Biochemist: The target is a RusA family endonuclease: MKVFLVIDGEPVGKERPRMNSITKRIYTPNKTRDYEELIKWLYQSKVKYRFTGYIKMTLRCYYSIAKSNSKKIKEQKRNNVLRPNKKPDIDNVVKIIADSLNEIAYKDDTQIVEVVASKYYSDKPRVEVILEDVI

The starting binder is a nanobody, numbered sequentially rather than by an antibody scheme: QWQLVESGGGLVQAGGSLRLSCTASGFTVRDHSMGWYRQTAGNEREWVAFILLGGMTSYADSVKGRFTISRDNAKNTVYLQMNSLKPEDTAVYYCAARSYGSTTPSWGQGTPVTVSS

Structure prediction before any mutation:
């Protein structure tokens, strides 16, 4: 089985829990929390399949092109001559996607035995998620 | 204890508008991500829209530009404004709520919407 999901918006990476410097409480930043909820809602809304075996995960991460860039730089980014060398790091994007789908797409992300992840620029920032059974 | 109650459904002509309301009791909508689903007879529930804790909204392609989800924390209510209604929008509409970290949404009882041609 092969599942395709698009998460619209700038890629977000898993962040370490933070401490509020005043209250000393541990918290997850609002941006990370919202992105996790977006991933969960989208999968549950669009996908009926749950993976019970080994999984290959493929991510295509599309980062925004800054409006302040020159025309030449924008074209190089659109054509992927230039690739994203900026945050979030691709491993953190893998982690937030994989963690968010626990108990939803699969029981546990330990079932993921292969990961392929790539960074690109696009005028339409997004993360494309492909999950497929490994035979 | 906990309830989600949808209202505002009914019969409307194609091209018309309706506003659905979903009022929560026993919890606050501010602390939950909220969504709307719809279901026609013999089919599974279809996602329509959701609004996240931070206020981000998302819509199914079939309703983009016609439907708007919003939240009124003072009234503990979530709305679905449905404009330019089509016969294919005919369904029972369900409100859903999910607390952060939960995998299981809570559902309302549904409100029927019929769009006549």
């Amino acid at each position: 089985m092969k599942v395709f999901l698009v998460i619209d918006g700038e890629p977000v990476g898993k962040e370490r829990p933070r401490m509020n410097s005043i209250t000393k409480r541990i918290y997850t930043p609002n941006k990370t929390r919202d992105y996790e909820e977006l991933i969960k809602w989208l999968y549950q809304s669009k996908v009926k399949y749950r993976f019970t075996g080994y999984i290959k995960m493929t991510l295509r991460c599309y980062y925004s092109i800054a409006k302040s860039n020159s025309k030449k730089i924008k074209e190089q980014k659109r054509n992927n001559v230039l690739r994203p060398n900026k945050k979030p790091d691709i491993d953190n994007v893998v982690k937030i996607i994989a963690d968010s789908l626990n108990e939803i797409a699969y029981k546990d992300d330990t079932q993921i035995v292969e990961v392929v992840a790539s960074k690109y620029y696009s005028d339409k920032p997004r993360v494309e998620v492909i999950l497929e059974d490994v035979i | 204890q906990w309830q989600l109650v949808e209202s505002g459904g009914g019969l409307v002509q194609a091209g018309g508008s309706l506003r659905l309301s979903c009022t929560a009791s026993g919890f606050t909508v501010r602390d939950h991500s909220m969504g709307w689903y719809r279901q026609t007879a013999g089919n599974e529930r279809e996602w329509v829209a959701f609004i996240l804790l931070g206020g981000m909204t998302s819509y199914a392609d079939s309703v983009k530009g016609r439907f708007t989800i919003s939240r009124d924390n003072a009234k503990n209510t979530v709305y679905l404004q449905m404009n330019s209604l089509k016969p294919e929008d005919t369904a029972v509409y369900y409100c859903a709520a999910r607390s952060y970290g939960s995998t299981t949404p809570s559902w309302g009882q549904g409100t029927p919407v019929t769009v006549s041609s």

Where do they meet?

Structural biologist: Mainly along a target helix, where W41, L38 and L42 form a hydrophobic patch beside charged R33, D34 and E37. The binder's CDR2 covers this stretch, CDR3 reaches target Q44 and I104, and framework Y37 and W47 meet target S45. Nothing here is assayed; every structure and effect on binding is a model's prediction.

Biochemist: How does the first step, M56L+S58Y in CDR2, look for binding?

Structural biologist: Promising: predicted binding improves, making this the reference, our best design so far. Binder position 56 gives up target L38 and only grazes D34, but Y58 reaches L38 where serine had no steady contact. The ring may cover that leucine better, though neither mutation is isolated.

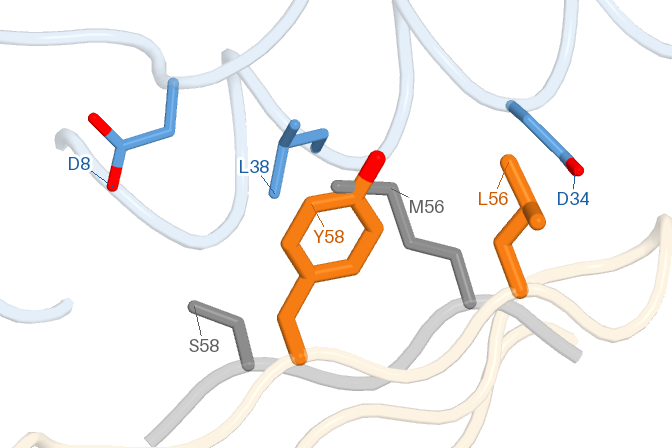
S58Y and M56L, with old side chains gray, new ones orange, and target D8, D34 and L38 blue. Only one of the repeated predictions is pictured each time, with dashes for its possible hydrogen bonds; the description keeps to bonds found in a majority of the models.

Biochemist: Is S33N+L53I+Y100R an improvement over the reference?

Structural biologist: No, it's a predicted setback. Binder N33 keeps a hydrogen bond to target E37, but I53 loses target R33 and D34. Binder R100 drops tyrosine's hydrogen bond to target E36 and puts positive charge beside R33, probably causing repulsion.

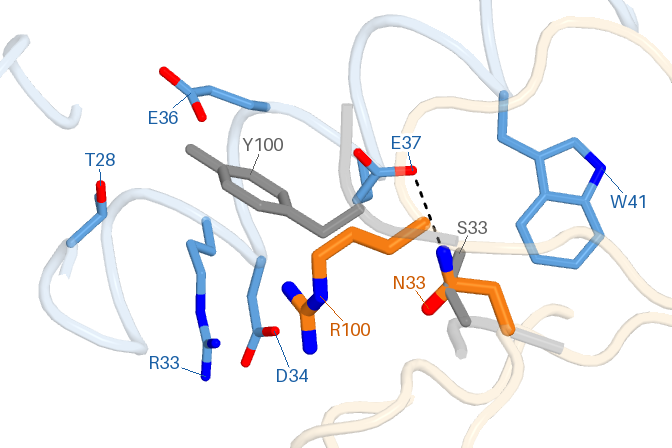
Y100R and S33N with target R33, E36, E37 and W41.

Biochemist: What's the likely effect of S33I+S99H?

Structural biologist: A large predicted loss. Isoleucine removes the binder hydroxyl that bonds to target E37 and W41, while histidine replaces a serine that merely brushes E37. The variant can't be placed reliably, so the cause is uncertain.

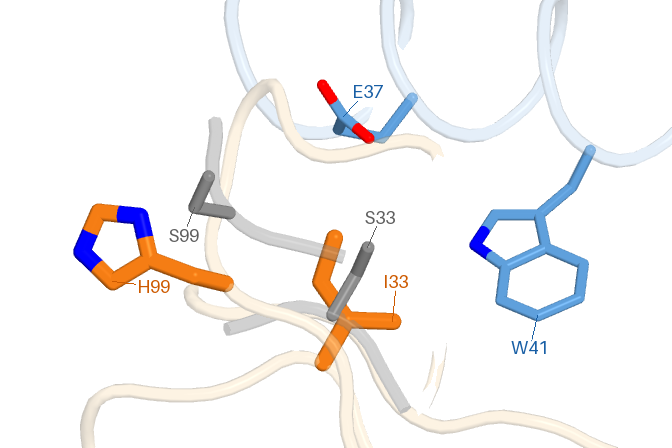
S33I and S99H with target E37 and W41.

Biochemist: How does L52F look?

Structural biologist: Very promising: modelled binding improves greatly, and this becomes the reference. Leucine touched target D34 and L38; phenylalanine also reaches E37 and W41. The binder backbone at G55 and L56 gains hydrogen bonds to target D34. The broader ring seems to seat CDR2 better, outweighing the hydrogen bonds binder S33 loses.

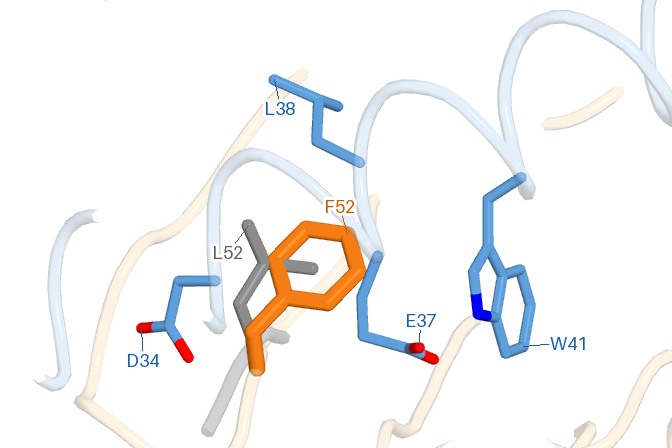
L52F with target D34, E37, L38 and W41.

Biochemist: Does H32Y+T103I improve on the reference?

Structural biologist: No, it's predicted to be on par, so the reference stays. Binder position 32 makes no steady contact either way. I103 trades target I104 for E103 and keeps its backbone hydrogen bond to target Q44.

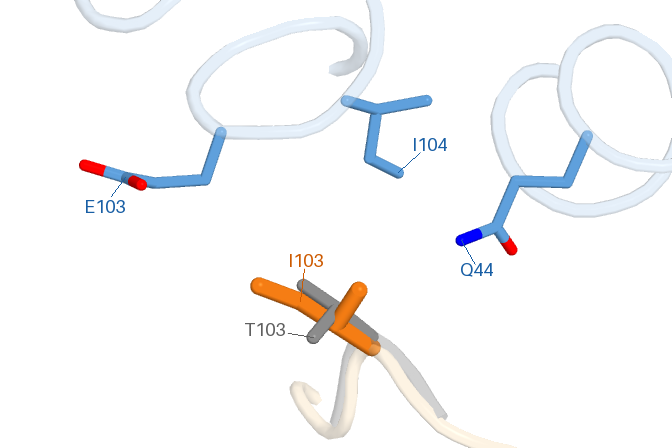
T103I with target Q44, E103 and I104.

Biochemist: What should we expect from S33V+F52Y+G101R?

Structural biologist: A large loss is predicted, with no trustworthy pose to explain it. In the reference, binder S33 and F52 lie against target W41, and the backbone of binder G101 bonds to target E37. Bulkier residues might crowd these close approaches.

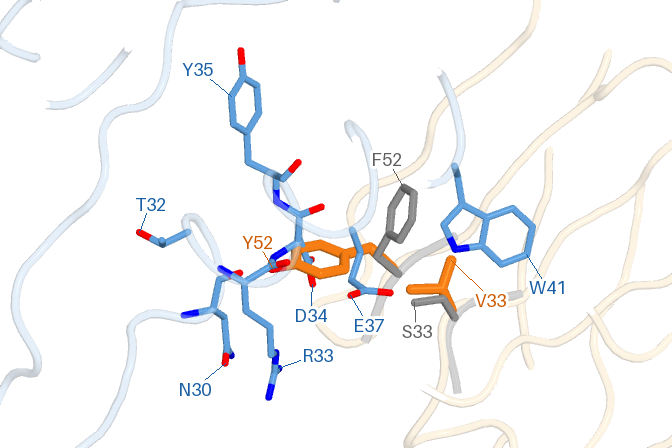
F52Y and S33V laid onto the earlier pose, with target D34, E37 and W41.

Biochemist: How does T103L look for binding?

Structural biologist: Poor; predicted binding deteriorates. Leucine keeps the backbone bond to target Q44 and the contact with I104, and also touches target E103. Those contacts don't explain the decline.

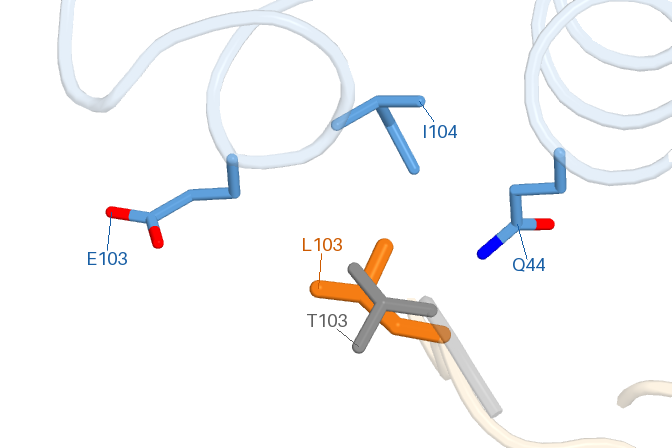
T103L with target Q44, E103 and I104.

Biochemist: Is R98K an improvement?

Structural biologist: No, the model ranks it lower. Lysine stays against target W41 and forms a salt bridge with E37, but loses arginine's hydrogen bond to Q44. Binder E44 also loses its salt bridge to target K48. Preserving charge needn't preserve interactions.

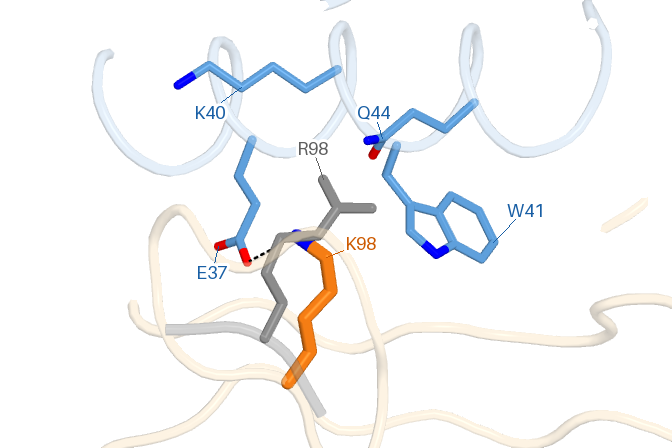
R98K with target E37, W41 and Q44.

Biochemist: What's the likely effect of F52Y+G54Q?

Structural biologist: A large drop in predicted binding. Binder Q54 adds contact with target D34, but Y52 loses target E37 and W41, and binder G55 and L56 lose their backbone bonds to D34. The added hydroxyl may fit badly, although replacing glycine could also distort the loop.

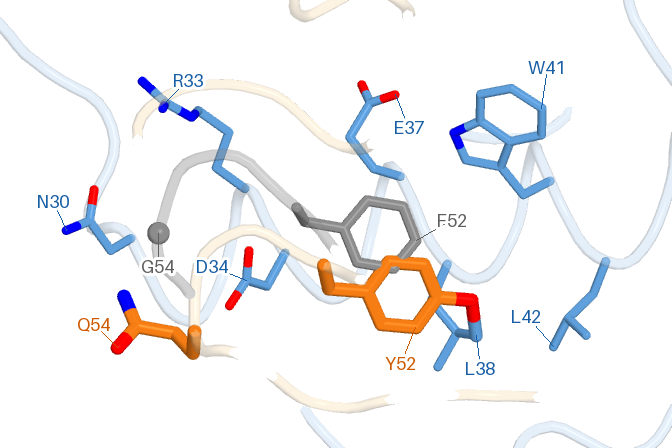
F52Y and G54Q with target D34, E37, L38 and W41.

Biochemist: How does G54E look?

Structural biologist: Unremarkable, with predicted binding about unchanged, so it isn't kept. Glutamate retains the backbone bond to target D34 and adds a salt bridge to R33 and a hydrogen bond to N30, while binder L53 loses target R33. The cost of pulling polar groups from water may offset the gains.

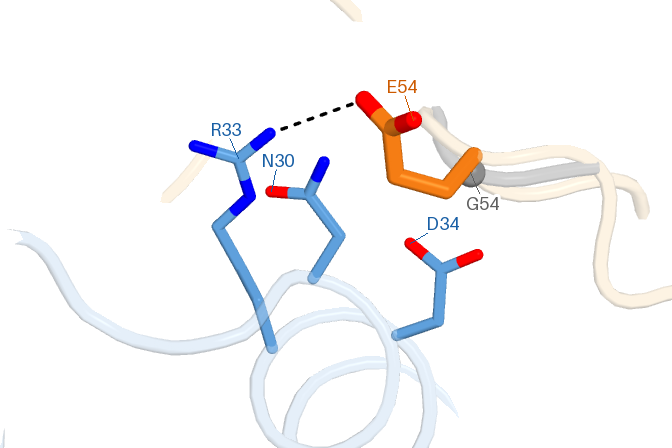
G54E with target N30, R33 and D34.

Biochemist: Does G35R+G55L beat the reference?

Structural biologist: No, it's predicted to be far worse, and its placement is unreliable. Binder G35 just skims target W41, perhaps leaving no room for arginine. Binder G55 bonds to target D34 through its backbone, in a turn that may need glycine's flexibility.

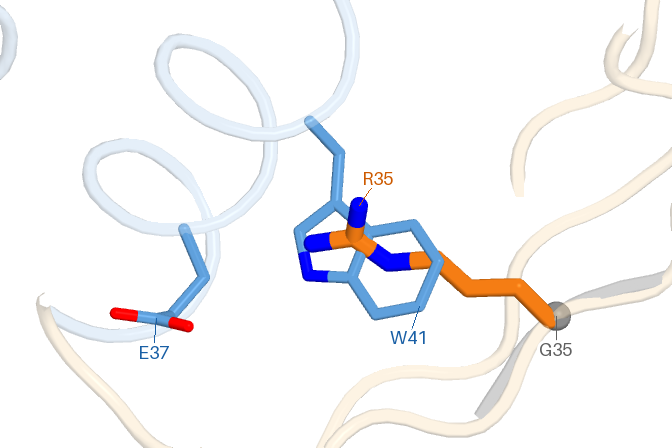
G35R laid onto the earlier pose, with target E37 and W41.

Biochemist: What is Y58S+T103R likely to do?

Structural biologist: It's predicted to weaken binding sharply. Binder Y58 lay against target D8, L38 and L42 and bonded to the D8 backbone; serine hardly reaches L38. Binder R103 keeps its backbone bond to target Q44 but loses I104. Both mutations shed hydrophobic contact, a plausible cause.

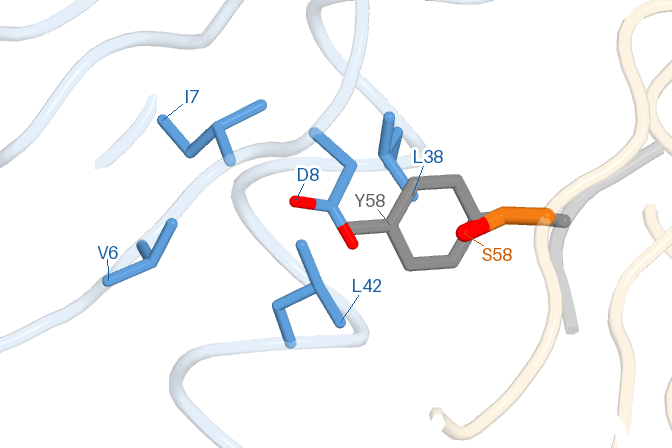
Y58S with target D8, L38 and L42.

Biochemist: How does R98K+T103L+P105I look?

Structural biologist: Promising: computed binding improves, giving a new reference. Binder K98 and L103 preserve their predecessors' contacts. I105 reaches target W41, where proline had no steady contact, and binder Y37 gains a hydrogen bond to that tryptophan. Since R98K and T103L each fare worse alone, P105I probably makes the difference, by itself or through the combination.

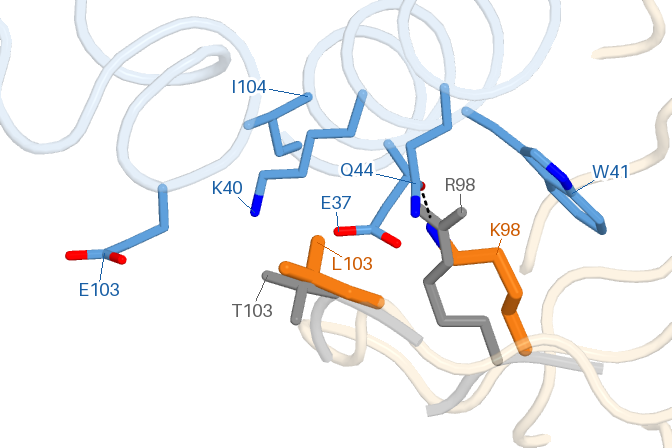
R98K and T103L with target W41, Q44 and I104.

Biochemist: Is F52H+Y58I an improvement over that reference?

Structural biologist: No, the prediction is much worse, with no dependable pose. Binder F52 and Y58 together cover target L38, W41 and L42. Histidine is smaller and more polar, and isoleucine lacks tyrosine's reach and hydroxyl, so that cover presumably suffers.

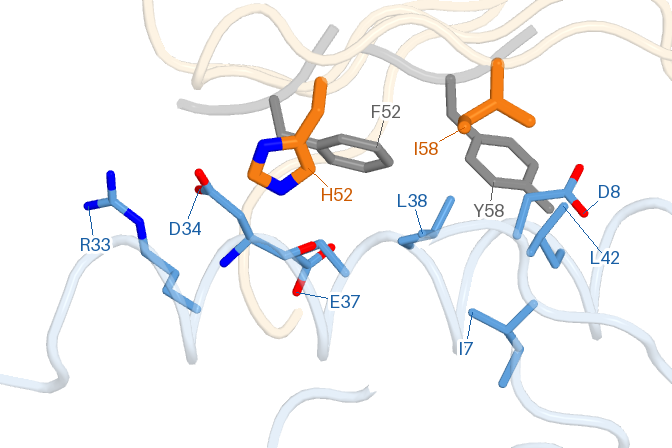
F52H and Y58I with target D8, D34, E37, L38 and L42.

Biochemist: What's the likely effect of F50P+L56R+S99R?

Structural biologist: A steep loss is expected. Binder P50 keeps target W41 but loses L38 and L42. Binder R56 leaves target D34 for the D8 backbone, R99 finds no steady partner, and binder Y37 loses its hydrogen bonds. Proline may also disturb the strand supporting CDR2.

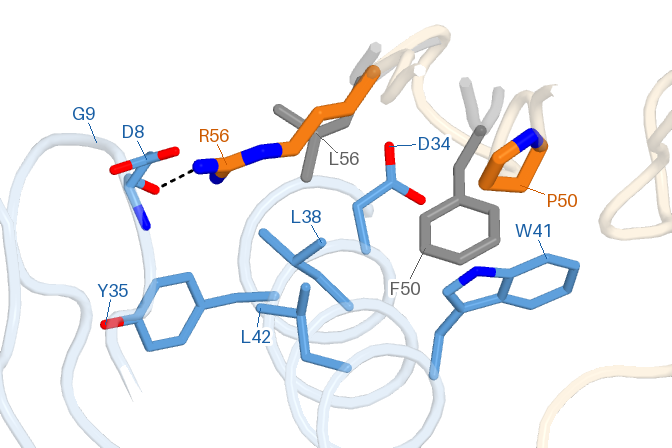
L56R and F50P with target D8, D34, L38, W41 and L42.

Biochemist: How does S33Y+I105N look?

Structural biologist: Very poor; predicted binding falls greatly. Binder Y33 leaves target W41 for D34 and E37, N105 has no lasting contact, and binder F52 loses W41 too. Uncovering that tryptophan probably costs more than the new hydrogen bond to target D34 repays.

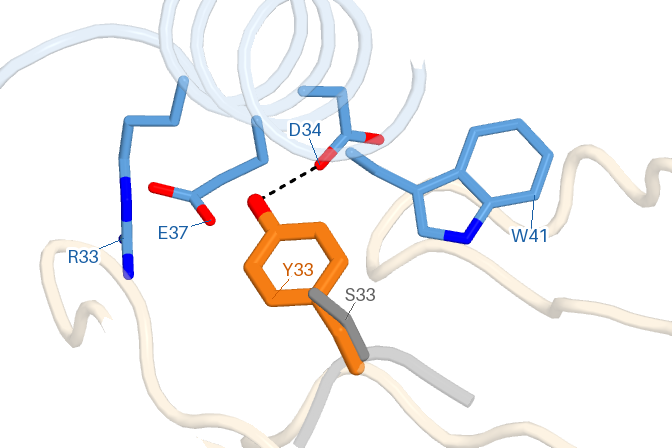
S33Y with target D34, E37 and W41.

Biochemist: Does L56R+Y58K improve on the reference?

Structural biologist: No, modelled binding weakens, and the pose shifts. Binder R56 swaps its backbone bond to target D34 for a salt bridge and leaves L38. Binder K58 keeps target L38 but loses D8 and L42. Charge pairing apparently can't replace the lost fit.

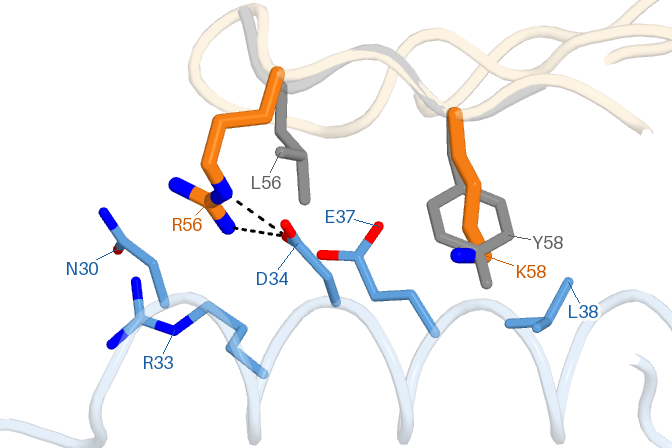
L56R and Y58K, the old binder laid onto the new pose, with target N30, D34 and L38.

Biochemist: Which design comes out best?

Structural biologist: The one carrying L52F+M56L+S58Y+R98K+T103L+P105I. It is predicted to bind far better than the start, with a confidently modelled interface: QWQLVESGGGLVQAGGSLRLSCTASGFTVRDHSMGWYRQTAGNEREWVAFIFLGGLTYYADSVKGRFTISRDNAKNTVYLQMNSLKPEDTAVYYCAAKSYGSLTISWGQGTPVTVSS

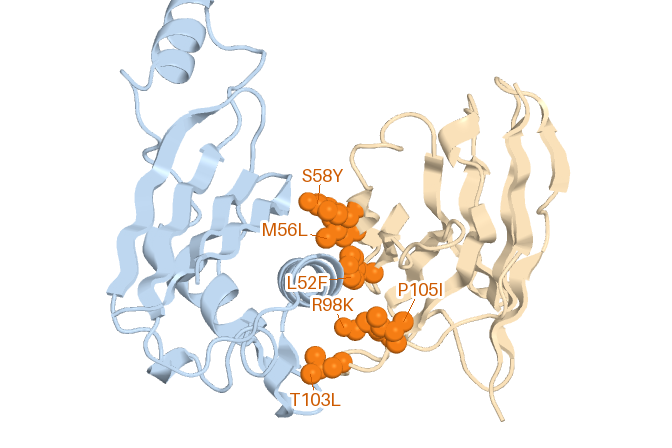
The final complex, with the target pale blue, the binder pale orange and side chains changed from the start as orange spheres.

Biochemist: So what does this target want from a binder?

Structural biologist: The predictions favor aromatic and hydrophobic cover over target L38, W41 and L42. Binder F50, F52, Y58 and I105 supply it, supported by framework Y37 and W47. Phenylalanine at 52 has the clearest evidence, because it helps as a single mutation. Around that core, binder residues 54 to 56, G101 and L103 make backbone hydrogen bonds to target D34, E37 and Q44, respectively. Binder K98 and L103 are favored only as a set with I105.

The predictions also favor keeping binder S33, G35, G55 and G101 small, preserving the rings at 50, 52 and 58, and avoiding positive charge at 56, 58 and 100, though those lessons come from combined mutations. Avoid trading the hydrophobic cover for salt bridges, which bring no predicted gain in these steps.